Engineer: The target is a bacterial Impact N-terminal domain-containing protein.

Target sequence: MTSPVIKPQISLGFDDIITPKSENILASEVLVDRGSKYGYGFTQVQGKEDIKTFMKHIRSTKPFDTADHCSYAFRIRSPEGVLVEGKGDDGETGAGQCILRELKRENIEQAILVVSRHFGGVYLQTDRYKNVVDVARMGIEMM

Starting minibinder sequence: ELVLSAPNISLRVYATPAELASPSSLRFIVQIAGAMMKINKELMPKSARRRMRRILRRLRRRARGGGGEEEDEEEEDDQ

In silico complex, binder last:
């Protein structure tokens, strides 16, 4: 049990790695909860330039440019096999971990996934994590 | 299996000891970490950025110990 974390899914076709088939996919208002509006964005990434370019793109694109939070996570594997996982909350504490967990569950690599939130005037407490997970899953389904 | 953490963001690196000795693998790690620092510059506390920058400088030196390989240097000097 000192090995890297192994996803506990049953794999008859082994652990297939999923990579987005499309680039620069953005969807706004895919979930609305008590006035808060959520969107997602994802793209295929291979290295630092792809990450930087996509985050700049989404942060300059309406309506994401006015979002209160653009939380994200990514999983990128080098040609030599080194895996780097990253996450950022952008002020929505815990959201990056939620997104990263969904990427890991689905064995997604070479991708960055962003979940945006426009605050709707009502604090959602723990439901905000459920919403992040739901939106992340919507994005993953489009990959 | 190496974990690099900072407040507000985190990176996890799954690499063998041999991969961590490899200049190309170290460059990959440093490049990704550098991109994250740029993405989160406004939101990262300055102490966390400084600590992460020190870690990256150390890793960059290890990558260059074999010959001074080129690196993309978003982080040459603090101006």
């Amino acid at each position: 049990m000192t090995s890297p974390v192994i996803k506990p899914q049953i794999s008859l076709g082994f652990d297939d790695i999923i990579t987005p088939k499309s680039e620069n996919i953005l969807a706004s208002e895919v979930l609305v909860d008590r006035g808060s509006k959520y969107g997602y964005g994802f793209t295929q990434v291979q290295g630092k330039e792809d990450i930087k370019t996509f985050m700049k793109h989404i942060r300059s694109t309406k309506p994401f440019d006015t979002a209160d939070h653009c939380s994200y996570a990514f999983r990128i594997r080098s040609p030599e096999g080194v895996l780097v996982e990253g996450k950022g909350d952008d002020g929505e504490t815990g959201a990056g971990q939620c997104i990263l967990r969904e990427l890991k569950r689905e064995n997604i690599e070479q991708a960055i996934l962003v979940v945006s939130r426009h605050f709707g005037g009502v604090y959602l407490q723990t439901d905000r994590y459920k919403n992040v997970v739901d939106v992340a899953r919507m994005g993953i389904e489009m990959m | 299996e190496l974990v690099l953490s900072a407040p507000n963001i985190s990176l996890r690196v799954y690499a063998t000891p041999a991969e961590l000795a490899s200049p190309s693998s170290l460059r990959f790690i440093v490049q990704i970490a550098g991109a994250m620092m740029k993405i989160n510059k406004e939101l990262m506390p300055k102490s966390a950025r400084r600590r992460m920058r020190r870690i990256l400088r150390r890793l960059r030196r290890r990558a260059r110990g074999g010959g001074g390989e080129e690196e993309d240097e978003e982080e040459e000097d603090d101006q």

Analyst: All structures and outcomes here are computed predictions, untested by experiment.

Engineer: The first round puts leucine in place of the binder's Met36. Is that a help, a hindrance or neither for binding?

Analyst: Neither, by prediction. From the binder's second helix, methionine touches target Tyr72, Phe74 and Gly86. Leucine loses the glycine but still reaches both rings, which seems to be enough. The starting design remains the template, the best so far and the base for the next change.

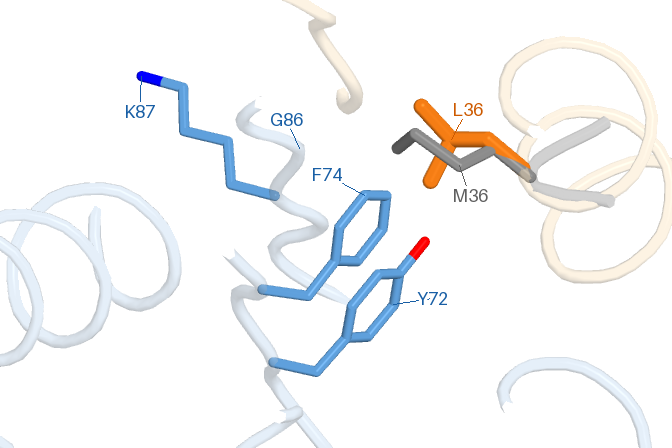
Leucine (orange) in place of binder Met36 (gray), with target Tyr72, Phe74, Gly86 and Lys87 in blue. These views use one predicted model apiece and draw its polar contacts as dashes; only those that persist from model to model count as bonds in the text.

Engineer: Would glutamate in place of binder Ser10 compromise the hold on the target?

Analyst: Unlikely; the modelled hold tightens. This strand position already pairs with target Lys87, backbone to backbone. Glutamate also lies against the lysine and forms a salt bridge with it, so the gain may come from packing, charge or both. Glu10 joins the template.

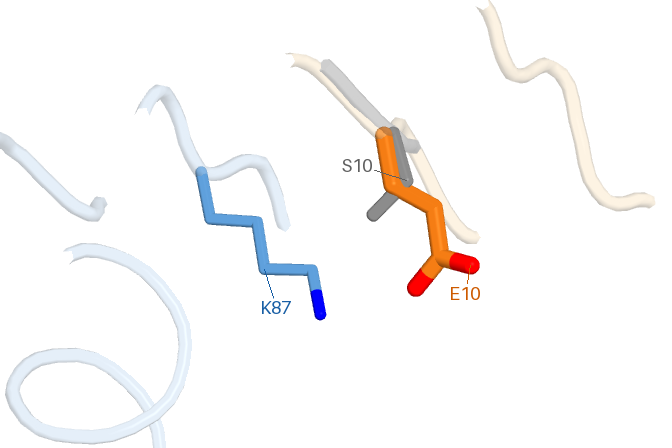
Glutamate in place of binder Ser10, beside target Lys87.

Engineer: Does affinity improve with valine in place of binder Phe28 and arginine in place of Ala35?

Analyst: No, predicted affinity drops sharply, and no reliable bound structure emerges. In the template, Phe28 rests against target Ile76, Ser78 and Val84, and Ala35 against target Lys48 and Lys52. Valine may be too short, and arginine may be repelled by the lysines, but their effects cannot be separated. Neither is kept.

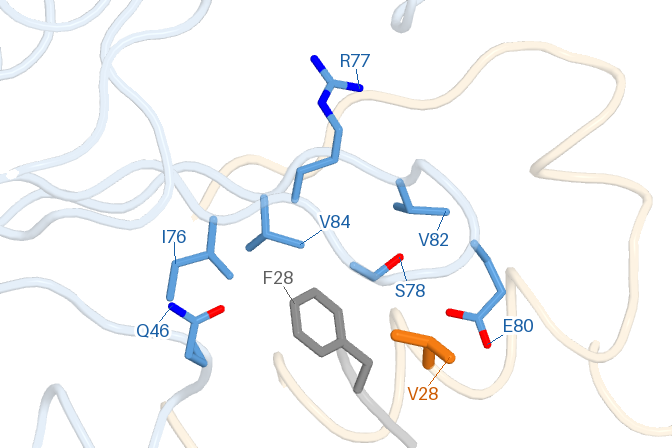
Valine in place of binder Phe28, near target Ile76, Ser78 and Val84.

Engineer: What is your verdict on tyrosine in place of binder Phe28, with histidine in place of Leu43?

Analyst: A help to predicted binding. Tyrosine retains the ring's contacts, reaches target Gly47 and Pro79, and hydrogen-bonds to the backbone of target Gln46. In a binder loop, His43 hydrogen-bonds to target Asp90, which leucine only leans on. Each supplies a polar partner without giving up packing, so either could be responsible. Both enter the template.

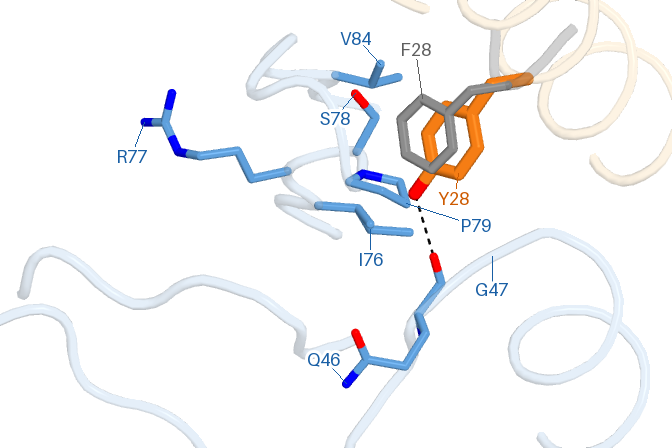
Tyrosine in place of binder Phe28, with target Gln46, Gly47, Ile76, Ser78, Pro79 and Val84.

Engineer: Would tryptophan in place of binder Val13 and histidine in place of Tyr28 loosen the hold?

Analyst: Yes, severely, in the prediction. Of tyrosine's target partners, histidine keeps only Ser78, and nearby hydrogen bonds to target Glu80 disappear. Tryptophan touches target Val84 just as valine does, gaining no partner for its bulk. The smaller ring at 28, crowding at 13, or both may be at fault. The template stands.

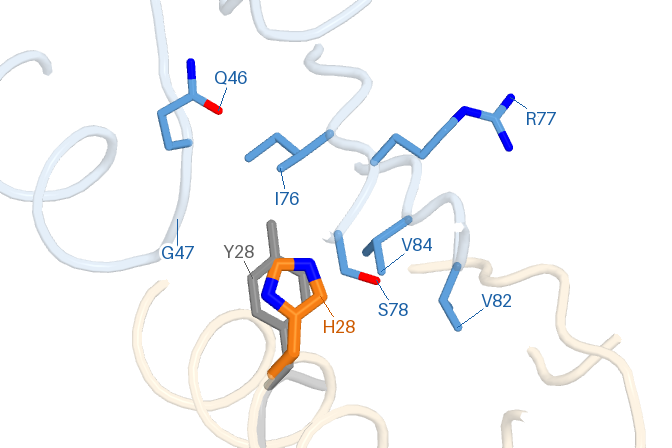
Histidine in place of binder Tyr28, near target Gln46, Ile76, Ser78 and Val84.

Engineer: Tell me whether affinity rises with leucine in place of binder Tyr14 and glutamine in place of Met36.

Analyst: No, computed affinity falls. Leucine keeps the backbone pairing with target Leu83 but loses the packing there and the hydrogen bond to target Glu85. Glutamine still meets target Phe74 and bonds to the backbone of Lys87, but leaves Tyr72 and Gly86. A polar amide may suit that aromatic patch poorly. Both changes are set aside.

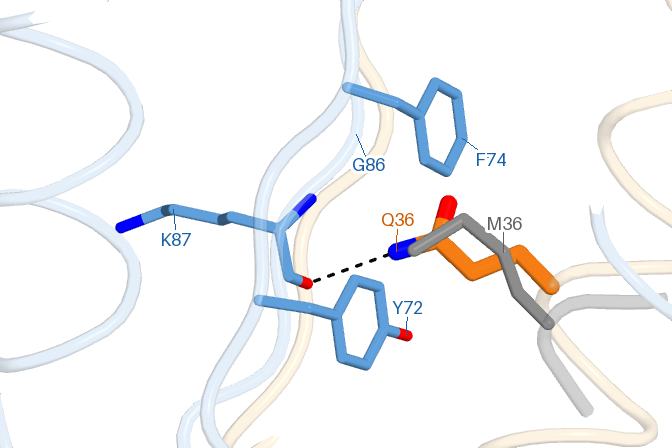
Glutamine in place of binder Met36, with target Tyr72, Phe74, Gly86 and Lys87.

Engineer: Leucine in place of binder Ser25, and lysine in place of Glu42: help, hindrance or neither?

Analyst: A help, as modelled. Serine hydrogen-bonds to target Glu80; leucine does so through its backbone and adds a nonpolar contact with target Val82. Glu42 has no lasting partner, whereas lysine grazes target Asp90 and may suit its negative charge. The credit cannot be divided, and the template takes both.

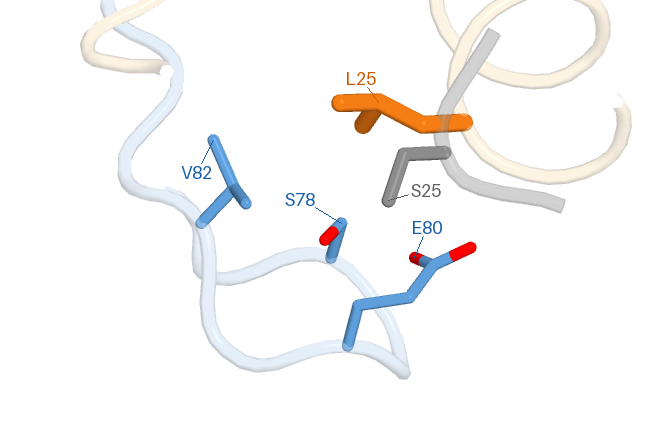
Leucine in place of binder Ser25, near target Ser78, Glu80 and Val82.

Engineer: Would leucine in place of binder Asn8 and phenylalanine in place of Leu11 compromise the hold?

Analyst: Yes, the expected hold is far weaker. Leu8 still pairs with the backbone of target Asp89 but loses asparagine's hydrogen bond to target Gly91. Phe11 meets target Phe74 and Val84, as leucine does. The ring may be too bulky, but the contacts hardly explain so large a loss. Neither carries forward.

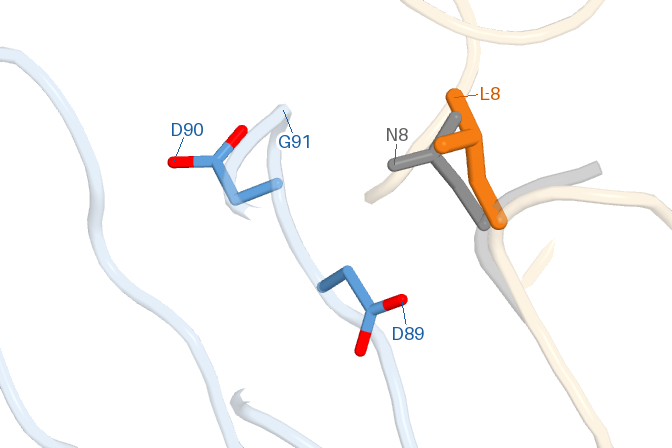
Leucine in place of binder Asn8, beside target Asp89, Asp90 and Gly91.

Engineer: Does isoleucine in place of binder Tyr14 improve affinity?

Analyst: No, predicted affinity is steady, and the template stays. Isoleucine preserves the backbone pairing and lies against target Leu83 and Glu85, so tyrosine's hydrogen bond to that glutamate looks dispensable. This casts suspicion on Gln36 in the earlier pair, although leucine and isoleucine need not behave alike.

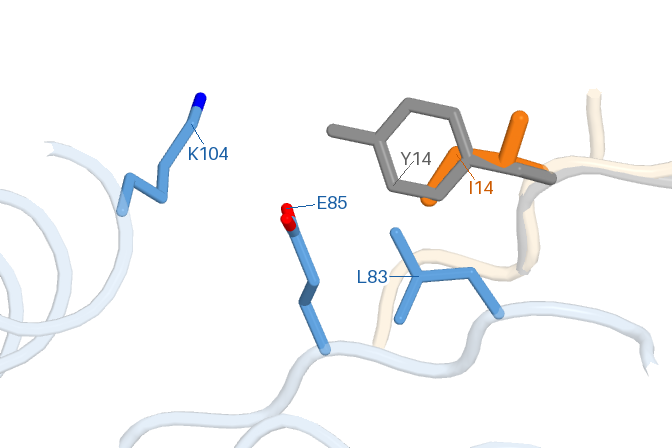
Isoleucine in place of binder Tyr14, with target Leu83, Glu85 and Lys104.

Engineer: How do you judge threonine in place of binder Leu11, with serine in place of Met36?

Analyst: A major hindrance, by prediction, leaving no trustworthy placement of the binder. Leu11 and Met36 converge on target Phe74 from strand and helix. Making both small and polar probably strips the cover from that hydrophobic patch. The template keeps its residues.

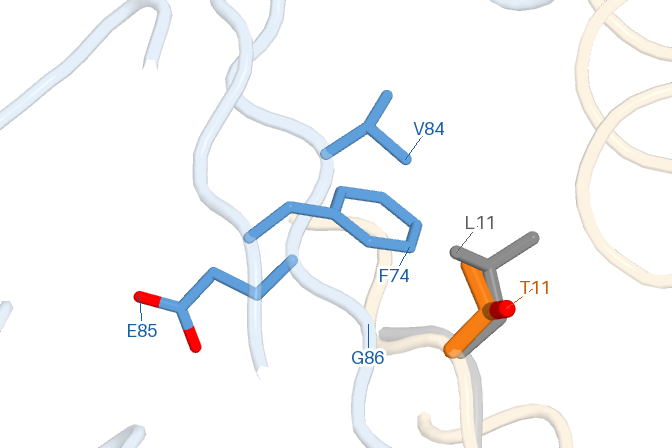
Threonine in place of binder Leu11, near target Phe74, Val84, Glu85 and Gly86.

Engineer: Would glutamate in place of binder Asp78 weaken the hold?

Analyst: Unlikely; the computed hold stays about the same. This position lies in the binder's acidic tail, where neither residue makes lasting contact with the target. The template is unchanged.

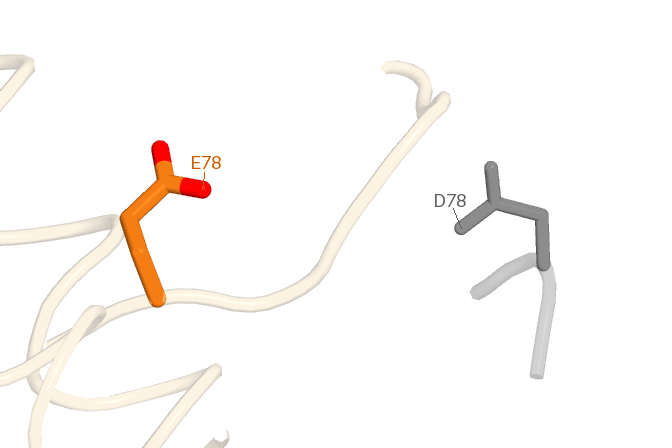
Glutamate in place of binder Asp78, with the old binder overlaid on the new pose and no target residue close enough to draw.

Engineer: Is affinity higher with glutamate in place of binder Asn8 and lysine in place of Tyr14?

Analyst: No, modelled affinity is level. Both preserve their backbone pairing. Glu8 hydrogen-bonds to the backbone of target Asp90 and Gly91, but brings its charge near target Asp89. Lys14 stays against target Leu83 and loses Glu85, while binder His43 gives up a bond to target Asp90. Gains and losses may cancel, and neither change is adopted.

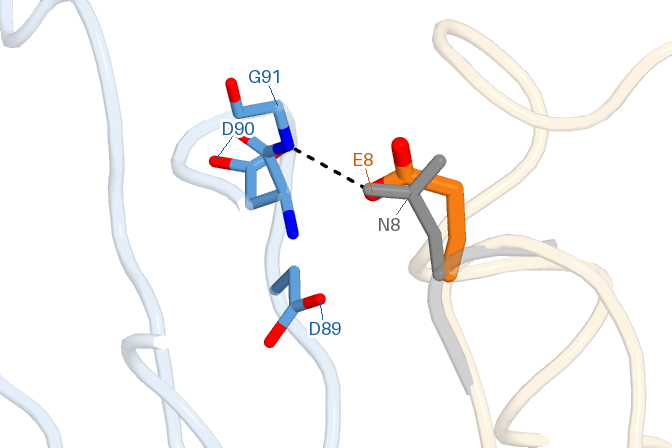
Glutamate in place of binder Asn8, beside target Asp89, Asp90 and Gly91.

Engineer: Do tryptophan in place of binder Glu19 and serine in place of Ile39 help, hinder or do neither?

Analyst: They hinder predicted binding. Tryptophan, on the first helix, settles against target Val82, which glutamate only brushes. Serine retains the backbone bond to target Arg59 but loses isoleucine's contacts with target Met55 and Tyr72, and binder Asn40 also leaves that tyrosine. Lost packing is a plausible cause, though not an isolated one. The template stands.

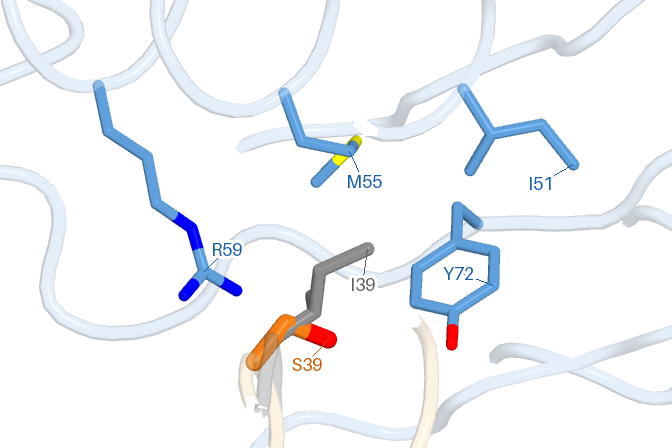
Serine in place of binder Ile39, with target Ile51, Met55, Arg59 and Tyr72.

Engineer: Would valine in place of binder Ile9 compromise the hold?

Analyst: Unlikely; the predicted hold is much the same, and the template keeps isoleucine. Either strand residue only skims target Tyr72, Gly88 and Lys87. Binder Glu10 loses its salt bridge to that lysine without evident cost, suggesting the bridge is not essential.

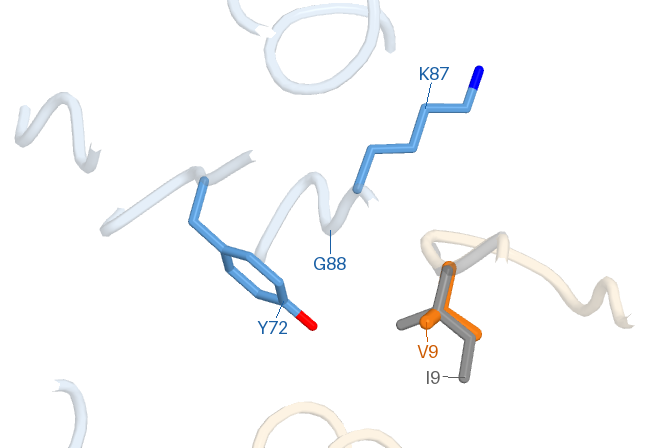
Valine in place of binder Ile9, near target Tyr72, Lys87 and Gly88.

Engineer: Does asparagine in place of binder Leu25 raise affinity?

Analyst: No, expected affinity is steady. Asparagine gives up target Val82 but rests against target Glu80 and hydrogen-bonds to it, and binder Ser22 bonds there too. Polar contacts apparently compensate for nonpolar ones. Leu25 stays in the template.

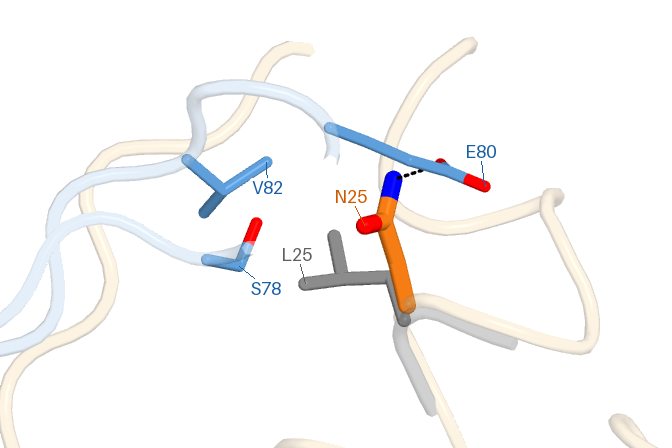
Asparagine in place of binder Leu25, near target Ser78, Glu80 and Val82.

Engineer: Your verdict on phenylalanine in place of binder Ala15 and tyrosine in place of Gln31?

Analyst: A hindrance, as computed. Phe15, in a loop, meets target Val82 more fully than alanine, and Tyr31 adds target Glu49 to the existing Lys48 contact. However, binder Tyr28 loses its bond to target Gln46, and both it and binder Ile32 leave target Gly47. The added bulk may shift the helix. Neither change is kept.

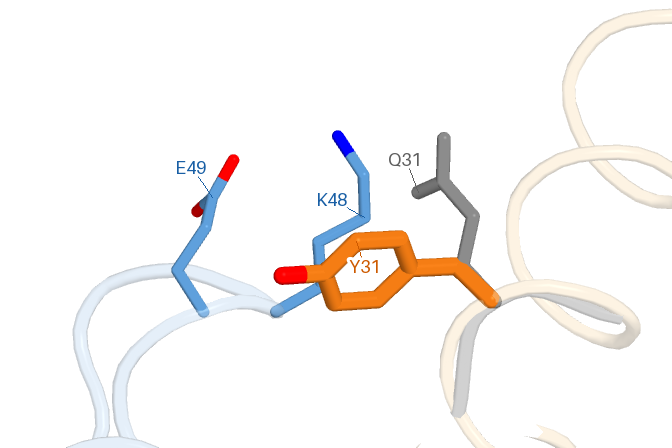
Tyrosine in place of binder Gln31, beside target Lys48 and Glu49.

Engineer: Would the hold suffer with glutamine in place of binder Glu10, again with tyrosine in place of Gln31?

Analyst: Unlikely; the modelled hold is about equal, so the template stays. Gln10 loses the salt bridge but still lies along target Lys87, suggesting that reach matters more than charge. Tyr31 again touches target Lys48 and Glu49, with the same losses around Gln46 and Gly47. Those losses therefore seem insufficient to explain the previous round, which points toward Phe15 or the combination.

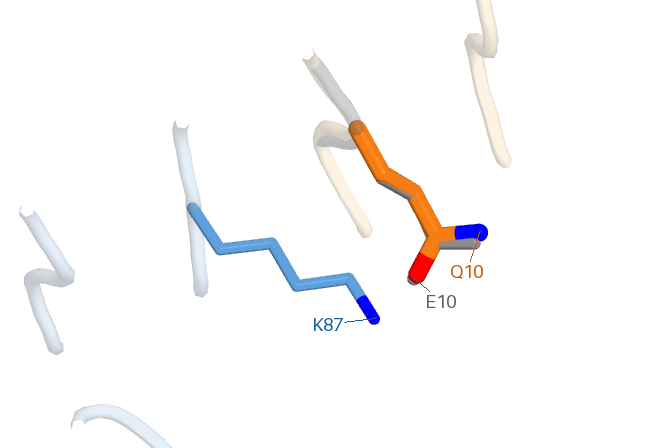
Glutamine in place of binder Glu10, beside target Lys87.

Engineer: Does affinity improve with arginine in place of binder Glu19 and threonine in place of Ser22?

Analyst: No, predicted affinity hardly moves. Arginine brushes target Val82, as glutamate does, and also target Glu80, which threonine and serine both graze. These contacts are probably too slight to matter, and the template is unchanged.

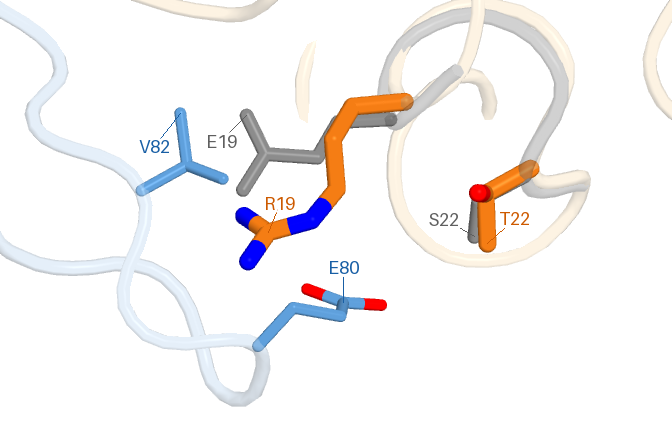
Arginine in place of binder Glu19 and threonine in place of Ser22, near target Glu80 and Val82.

Engineer: Which variant ranks highest overall?

Analyst: The template from the seventh round, carrying Glu10, Leu25, Tyr28, Lys42 and His43. It is predicted to bind far better than the start, and its interface is modelled with confidence.

Final sequence: ELVLSAPNIELRVYATPAELASPSLLRYIVQIAGAMMKINKKHMPKSARRRMRRILRRLRRRARGGGGEEEDEEEEDDQ

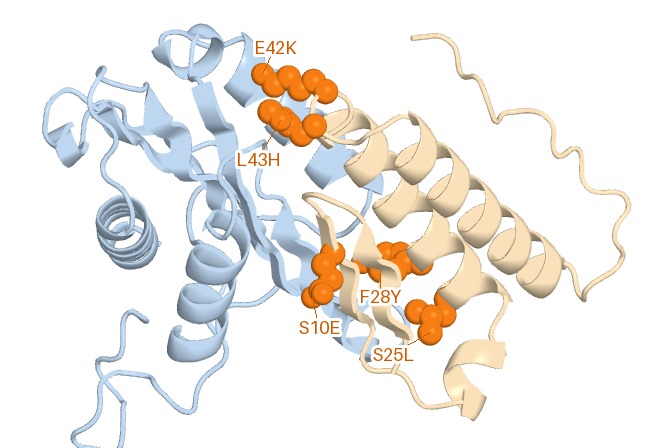
The whole final complex, with the target pale blue, the binder pale orange and side chains that differ from the start as orange spheres.

Engineer: What does this target want from a binder?

Analyst: The predictions favor backbone pairing from binder positions 8, 10, 12 and 14 to target Asp89, Lys87, Glu85 and Leu83. Along that stretch, they favor a hydrogen-bonding side chain at 8 and a long polar one at 10, while 14 tolerates variety.

They also favor a hydrophobic center: binder Leu11, Val13, Ile32, Ile39 and methionine or leucine at 36, covering target Phe74, Val84, Tyr72 and Met55. Around it, the preferred designs have tyrosine at 28 reaching the backbone of target Gln46, histidine at 43 bonding to target Asp90, and leucine or asparagine at 25 beside target Glu80.

The warnings all come from paired changes, so each is tentative. In the binder, the predictions disfavor small or polar residues at 11, 36 and 39, smaller side chains at 28, leucine at 8, arginine at 35 beside the target's lysines, and bulky aromatic rings at 11, 13 and 15.